An exposed strand edge offers backbone hydrogen bonds, and the helices beside it mix oily side chains with acidic and basic ones. How can one small protein complement all of that? This is the problem posed by a site on a Streptomyces FAS1-like dehydratase domain-containing protein, approached here with a 93-residue minibinder.

Target: MAADRPSAGHVYPPTEIYEVSRAKIREFAEAIGAGSPAHVDPAAAEELGHAEVIAPATFPFLVVHRVSSRILNGPEWGLADASPVHTAQRIRPSRPVRAGDRLAVTLHVESVRRLAGRDVVQMRGEVRTEDGEHVVDTFMTFTAGGPDERKTG

Starting binder: QELREIEFRFPNLRVRPDGSLDVSGLSEEEREQLFEFYVALLFGSAESLVRNGIVTREQADTALEAARALAGRPVSEARRIDELERLARHFAR

Predicted starting complex, target first:
Amino acid sequence: MAADRPSAGHVYPPTEIYEVSRAKIREFAEAIGAGSPAHVDPAAAEELGHAEVIAPATFPFLVVHRVSSRILNGPEWGLADASPVHTAQRIRPSRPVRAGDRLAVTLHVESVRRLAGRDVVQMRGEVRTEDGEHVVDTFMTFTAGGPDERKTG
Amino acid sequence: QELREIEFRFPNLRVRPDGSLDVSGLSEEEREQLFEFYVALLFGSAESLVRNGIVTREQADTALEAARALAGRPVSEARRIDELERLARHFAR
């Protein structure tokens, strides 16, 4: 039901804690073909100056999408039938995600616009530890609905 | 491994009538970036579905293992990206 769609400036409450494991980091790194030993070997991570195994740079999208996926496909946004397309993404880290991190996500609606018959939504996923330390911001731009882009070359 | 702001853009990404992604307009680098992003989405969706009791951990792990089997294929292979997108859509429902 699109009538109740949030506006720009809306901020969702911080989510429940997601605990980052070495196993999940390894699984993700393998799935994306990221071969740095710092993703699997604590000694290799220590040589690079990290206290623990670090996640690949894109891992924060996993953490944010864990909580945003149901919101975006739910009745508030009305985007489930529109097959949203992610057109731009950005990561702004303060530090790498590490195994053992206990993370909460705060979702911010940065903009909501209707352009050329398409819905264009930009969201920011603010990722902090349970103690409040900023780890990373993610930014995701979605487009949905509207004219078929293939009609205009 | 330098900490930097990273930006991915897919201006030529299109959706086919059946809902699948058309990546033919993307460069090889863009396809690699899209694959990596969709793997992150798939993992996040799986965690959400397990957390909410919709699938078991075993079911989620089976799907994620299928995504890992794709990692060894050339990044320019359009079928690899189509298969990952299909898995991600399965979990997004």

All structures are predicted, and each effect comes from a computed interface score, not a measurement. Every design is built on the best so far, called the reference, and compared with it. Swapped residues always belong to the binder.

What happens with glycine in place of Arg14 and arginine in place of Glu47? Arg14 has no steady contact, while Glu47 forms a salt bridge with target Lys24 and touches target Arg66.

Result: A large predicted loss, with no reliable pose. Reversing a charge beside two basic residues may cause repulsion, though glycine could also loosen its strand.

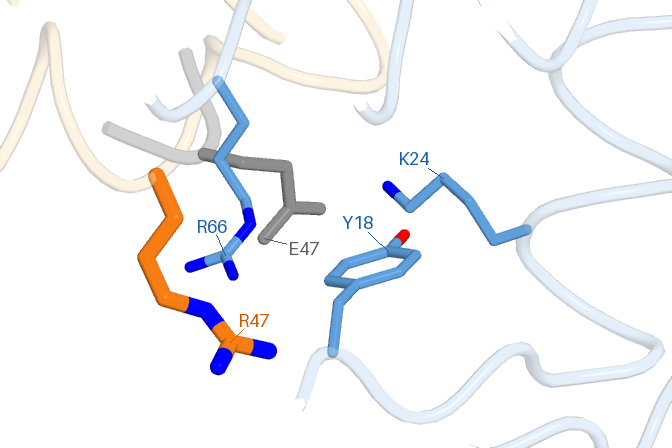
Arginine in place of Glu47, overlaid on the reference pose near target Tyr18, Lys24 and Arg66, with the old side chain gray, the new orange and target residues blue. Dashes in these pictures mark polar contacts in a single prediction; a bond that most other predictions lack is treated as absent in the text.

How about valine in place of Glu5, glutamate in place of Asp22 and tyrosine in place of Phe43? Glu5 pairs with target Arg90, Asp22 lacks a steady partner, and Phe43 lies against target Lys24, Glu27, Phe28, Ala31 and Leu62.

Result: This design is far inferior by the score and cannot be placed confidently. A lost salt bridge or a hydroxyl forced among oily residues could be responsible.

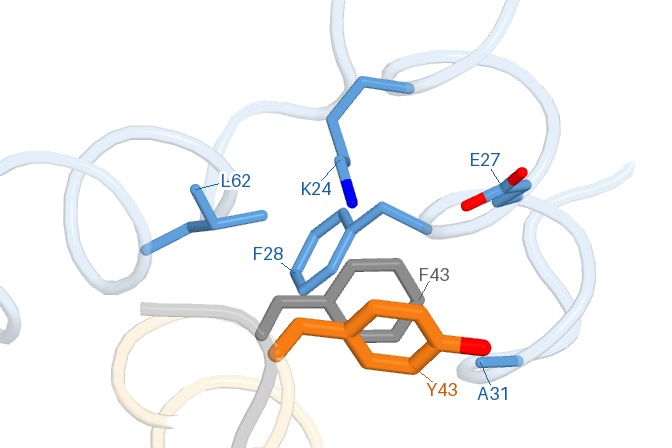
Tyrosine in place of Phe43, with target Lys24, Glu27, Phe28, Ala31 and Leu62.

What follows from methionine in place of Phe35, proline in place of Ala40 and phenylalanine in place of Arg68? On the target, Phe35 grazes Ala31, Ala40 meets Phe28, Phe61 and Leu62, and Arg68 touches Glu27 and Ala31.

Result: The design comes out behind in the prediction. Pro40 keeps those neighbors, but Met35 and Phe68 shed contacts, and binder Glu36 loses its hydrogen bond to target Thr58. Proline, lacking a backbone NH, may distort the helix.

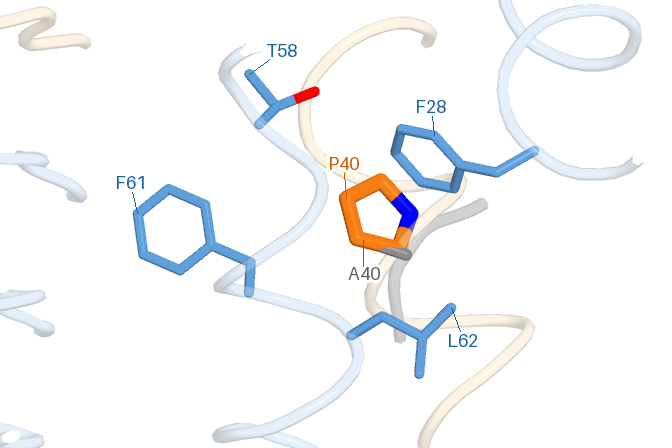
Proline in place of Ala40, with target Phe28, Thr58, Phe61 and Leu62.

What about methionine in place of Phe37 and asparagine in place of Leu41? Phe37 contacts target Phe61, His86, Gln89 and Met140, and Leu41 rests on target His65.

Result: A predicted gain, so both swaps enter the reference. Asn41 hydrogen-bonds to target His65 and His86. Met37 retains His86 and Gln89, while binder Phe8 now reaches target Phe61. An amide plausibly suits the histidines better than leucine does, though neither swap is tested alone.

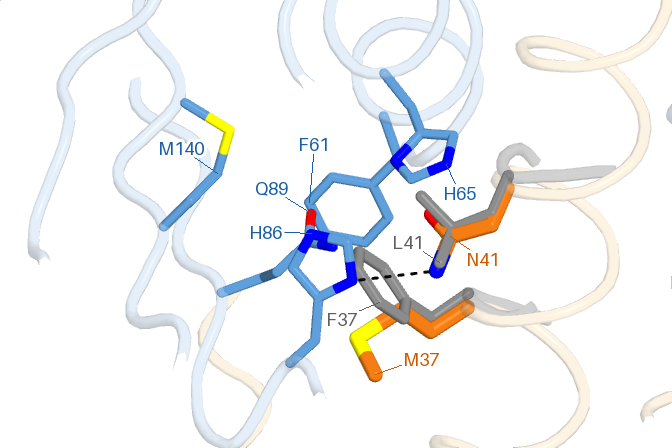
Methionine in place of Phe37 and asparagine in place of Leu41, with target Phe61, His65, His86, Gln89 and Met140.

How does the binder fare with histidine in place of Phe8 and arginine in place of Leu21? Phe8 sits against target Thr58 and Phe61, its backbone bonded to target Gln89. Leu21 touches target Val85.

Result: The pair is predicted to be severely damaging, and the pose becomes uncertain. Both swaps bring polar groups to nonpolar contacts, a likely cost.

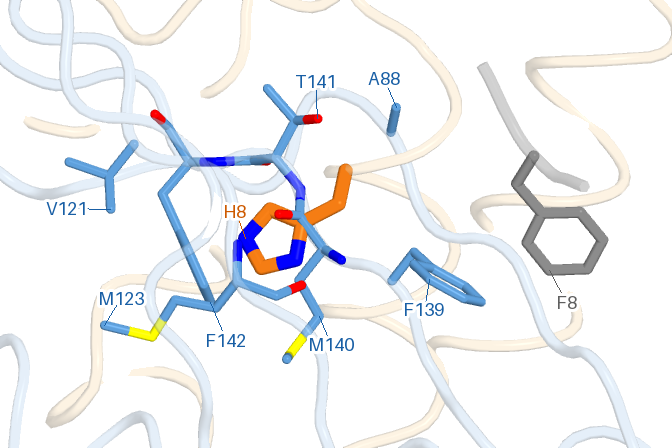
Histidine in place of Phe8, overlaid on the reference pose near target Ala88, Met140 and Phe142.

What comes of asparagine in place of Ser48, proline in place of Arg57 and isoleucine in place of Ala71? Ser48 touches target Arg66, Arg57 lies near the like charge of target Lys24, and Ala71 meets target Ala31.

Result: This combination is expected to reduce affinity greatly. Ile71 adds target Ile32 and Pro57 has no steady contact. Asn48 only brushes Arg66, and the links from binder Ser45 to target His65 and binder Arg51 to target Glu16 vanish, suggesting that this end of the helix is unseated.

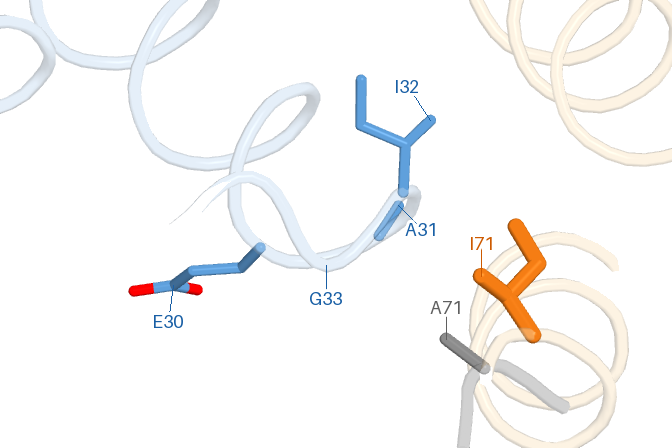
Isoleucine in place of Ala71, with target Glu30, Ala31, Ile32 and Gly33.

What of glutamine in place of Glu7, histidine in place of Arg9, asparagine in place of Met37 and isoleucine in place of Phe43? On the target, Glu7 touches Arg90, Arg9 skims Thr87 and Ala88, Met37 meets His86 and Gln89, and Phe43 covers the patch around Phe28.

Result: The design falls far behind in the prediction, without a dependable pose. Reduced nonpolar surface at 37 and 43 is one possible cause.

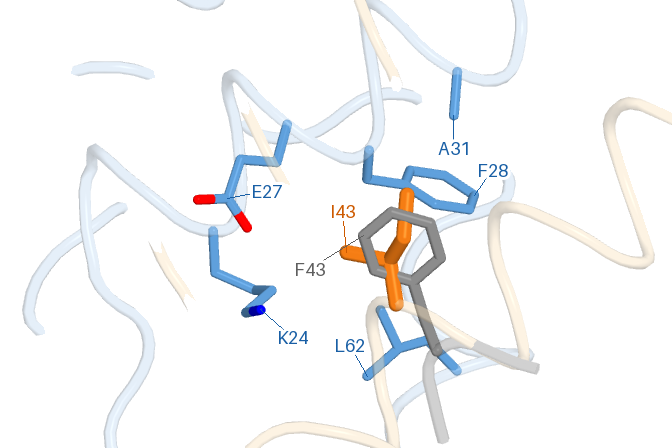
Isoleucine in place of Phe43, overlaid on the reference pose near target Glu27, Phe28, Ala31 and Leu62.

What is the effect of lysine in place of Arg51 and lysine in place of Ala71? Arg51 forms a salt bridge with target Glu16, and Ala71 touches target Ala31.

Result: It is inferior by the score. Lys71 shifts to target Ile32, and Lys51 finds no steady partner. Charge alone apparently cannot replace arginine's reach and broad hydrogen-bonding head.

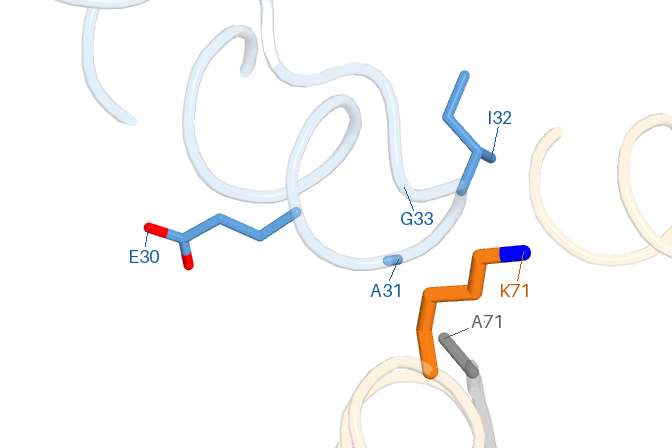
Lysine in place of Ala71, with target Glu30, Ala31, Ile32 and Gly33.

How do asparagine in place of Ser48, arginine in place of Leu64 and isoleucine in place of Ala71 combine? The old residues touch target Arg66, Lys24 (faintly) and Ala31, respectively.

Result: The predicted loss is large. Ile71 again reaches target Ile32, but Arg64 lands near positive Lys24, and Asn48 only grazes target Arg66 and Arg70. Repulsion and a poor fit at 48 may both contribute.

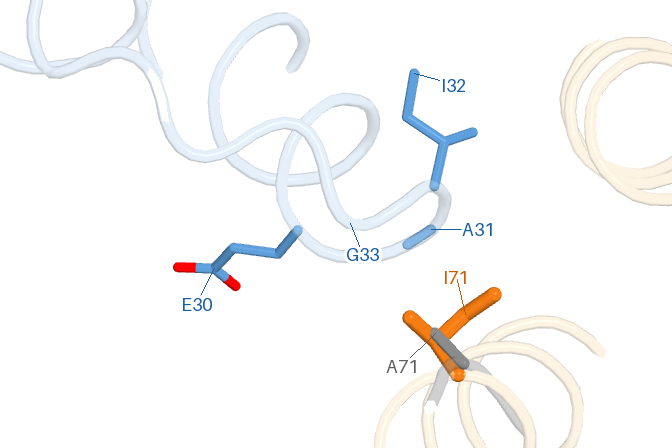
Isoleucine in place of Ala71, beside target Ala31 and Ile32.

What happens with isoleucine in place of Val15, arginine in place of Leu64, lysine in place of Arg80 and leucine in place of Phe91? Val15 touches target Val85, Leu64 brushes target Lys24, and the others have no steady contact.

Result: The set is expected to enhance affinity and becomes the reference. Ile15 stays on Val85. This time Arg64 forms a salt bridge with target Glu27, as does binder Arg68, although binder Glu47 loses its bridge to Lys24. The new pairings may explain the gain, but no swap is isolated.

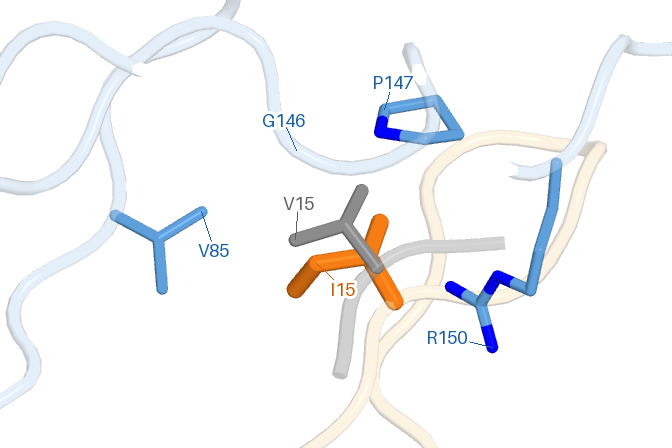
Isoleucine in place of Val15, with target Val85, Pro147 and Arg150.

What about isoleucine in place of Ala40, glycine in place of Phe43 and lysine in place of Ala71? Ala40 and Phe43 share target Phe28 and Leu62, and Ala71 meets target Ala31.

Result: The design is far inferior by the score, with no convincing pose. Isoleucine probably crowds a tight spot, while glycine removes a broad contact.

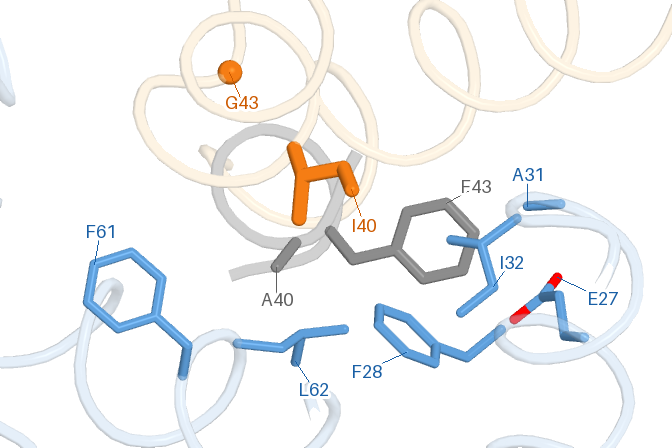
Isoleucine in place of Ala40 and glycine in place of Phe43, overlaid on the reference pose near target Phe28, Phe61 and Leu62.

What follows from valine in place of Pro17, aspartate in place of Glu36, glutamate in place of Arg51 and lysine in place of Arg68? Pro17 skims the target's tail. Glu36 hydrogen-bonds to target Thr58, Arg51 pairs with target Glu16, and Arg68 with target Glu27 and Glu30.

Result: These swaps are predicted to be highly damaging. The pose shifts, none of the new residues holds a steady contact, and binder Arg64 loses Glu27. Shortened side chains and a reversed charge likely undo the polar anchoring.

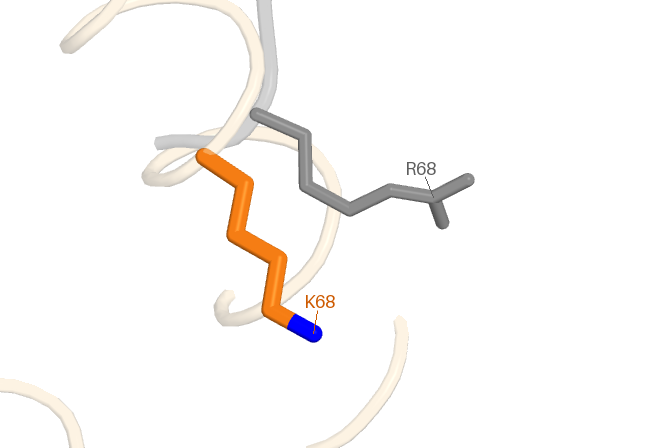
Lysine in place of Arg68, with the old binder overlaid on the new pose and no target residue close enough to draw.

How do isoleucine in place of Ala71, methionine in place of Glu77 and isoleucine in place of Leu87 fare? Only Ala71 has a steady contact, with target Ala31.

Result: The design comes out ahead in the prediction and is the new reference. Ile71 spans target Ala31 and Ile32, the other two stay off the interface, and binder Arg68 releases target Glu27. Added nonpolar contact may help, and Ile71's earlier losses could reflect its companions, notably Asn48.

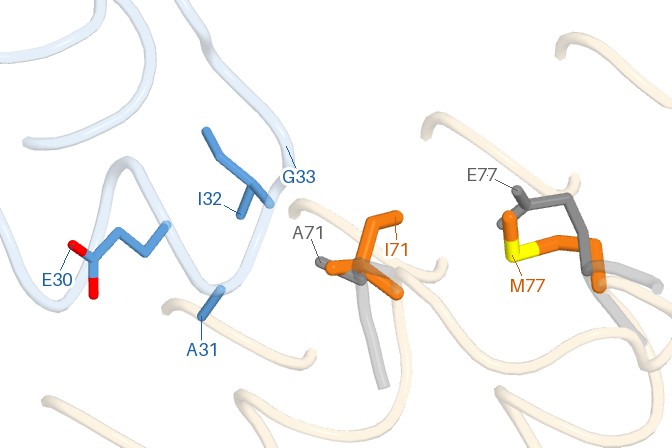
Isoleucine in place of Ala71 and methionine in place of Glu77, with target Ala31 and Ile32.

What comes of methionine in place of Phe8 and phenylalanine in place of Leu21? Phe8 contacts target Thr58 and Phe61, and Leu21 contacts target Val85.

Result: A large predicted loss, and no trustworthy pose. Both replacements are nonpolar, so shape seems to matter at one or both positions.

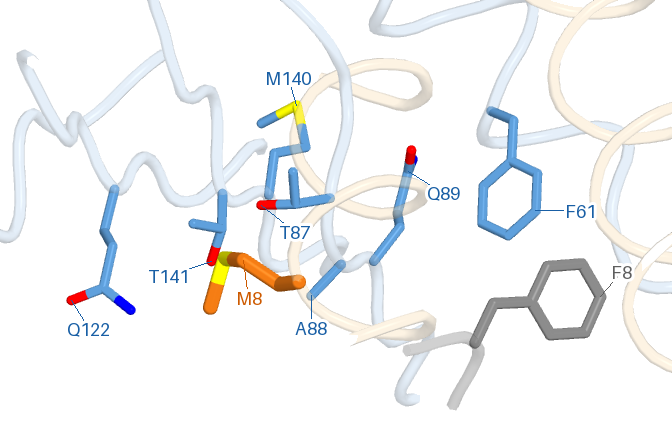
Methionine in place of Phe8, overlaid on the reference pose near target Phe61, Gln89 and Met140.

What of glutamine in place of Glu7, leucine in place of Phe43, arginine in place of Glu47 and alanine in place of Arg68? On the target, Glu7 touches Arg90, Phe43 covers Glu27, Phe28, Ala31 and Leu62, Glu47 meets Tyr18, and Arg68 pairs with Glu30.

Result: The set is expected to reduce affinity sharply. Gln7 keeps its contact, but Leu43 reaches only Phe28 and Leu62, Arg47 approaches positive target Lys24, and Ala68 forms no salt bridge. Packing and charge probably both suffer.

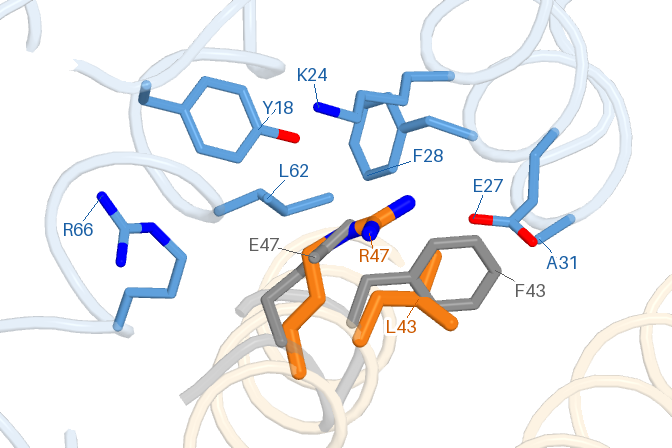
Leucine in place of Phe43 and arginine in place of Glu47, with target Lys24, Phe28, Leu62 and Arg66.

What happens with isoleucine in place of Leu3, aspartate in place of Ile6, glycine in place of Ala40 and glutamine in place of Ser48? On the target, Leu3 lies along Pro93 through Pro96, Ile6 touches Ala57 and bonds to the Ile91 backbone, Ala40 meets Phe28, Phe61 and Leu62, and Ser48 touches Arg66.

Result: The design lands far behind in the prediction. Gln48 adds target Arg70, but Ile3 and Gly40 make only glancing contact, and Asp6 keeps the backbone bond while losing Ala57. Weaker nonpolar packing is the likely reason.

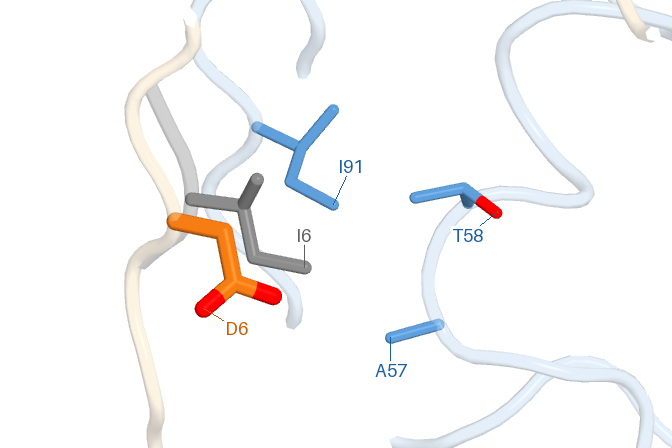
Aspartate in place of Ile6, with target Ala57, Thr58 and Ile91.

The best design overall is the current reference, which carries Ile15, Met37, Asn41, Arg64, Ile71, Met77, Lys80, Ile87 and Leu91. It is far superior to the start by the score, and its interface is confidently predicted.

Final binder: QELREIEFRFPNLRIRPDGSLDVSGLSEEEREQLFEMYVANLFGSAESLVRNGIVTREQADTAREAARALIGRPVSMARKIDELERIARHLAR

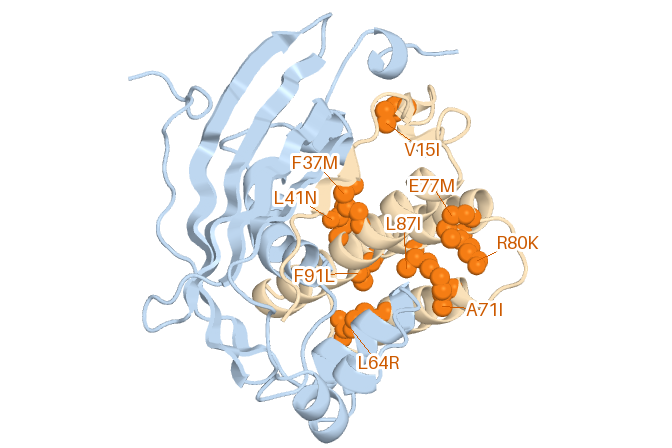
The final complex, with the target pale blue, the binder pale orange and side chains changed from the start as orange spheres.

Because swaps come in groups, preferences at single positions remain inferences. The predictions favor a binder strand whose backbone at 6, 8 and 10 pairs with target Ile91, Gln89 and Thr87. Around it they favor Leu3, Ile6 and aromatic Phe8, with aliphatic residues at 13, 15 and 21 on target Val85. The target's Phe28 patch appears to want small Ala40 beside broad Phe43, with Ile71 covering target Ala31 and Ile32. Near the target's histidines, flexible Met37 and hydrogen-bonding Asn41 are favored together.

At the rim, the predictions favor binder Glu36 bonding to target Thr58, small Ser48 against target Arg66, and arginines at 51, 64 and 68 facing target Glu16, Glu27 and Glu30. They argue against positive charge at 47, proline, glycine or bulk at 40, replacing the rings at 8 and 43, and shortening the side chains that make the rim's salt bridges and hydrogen bonds.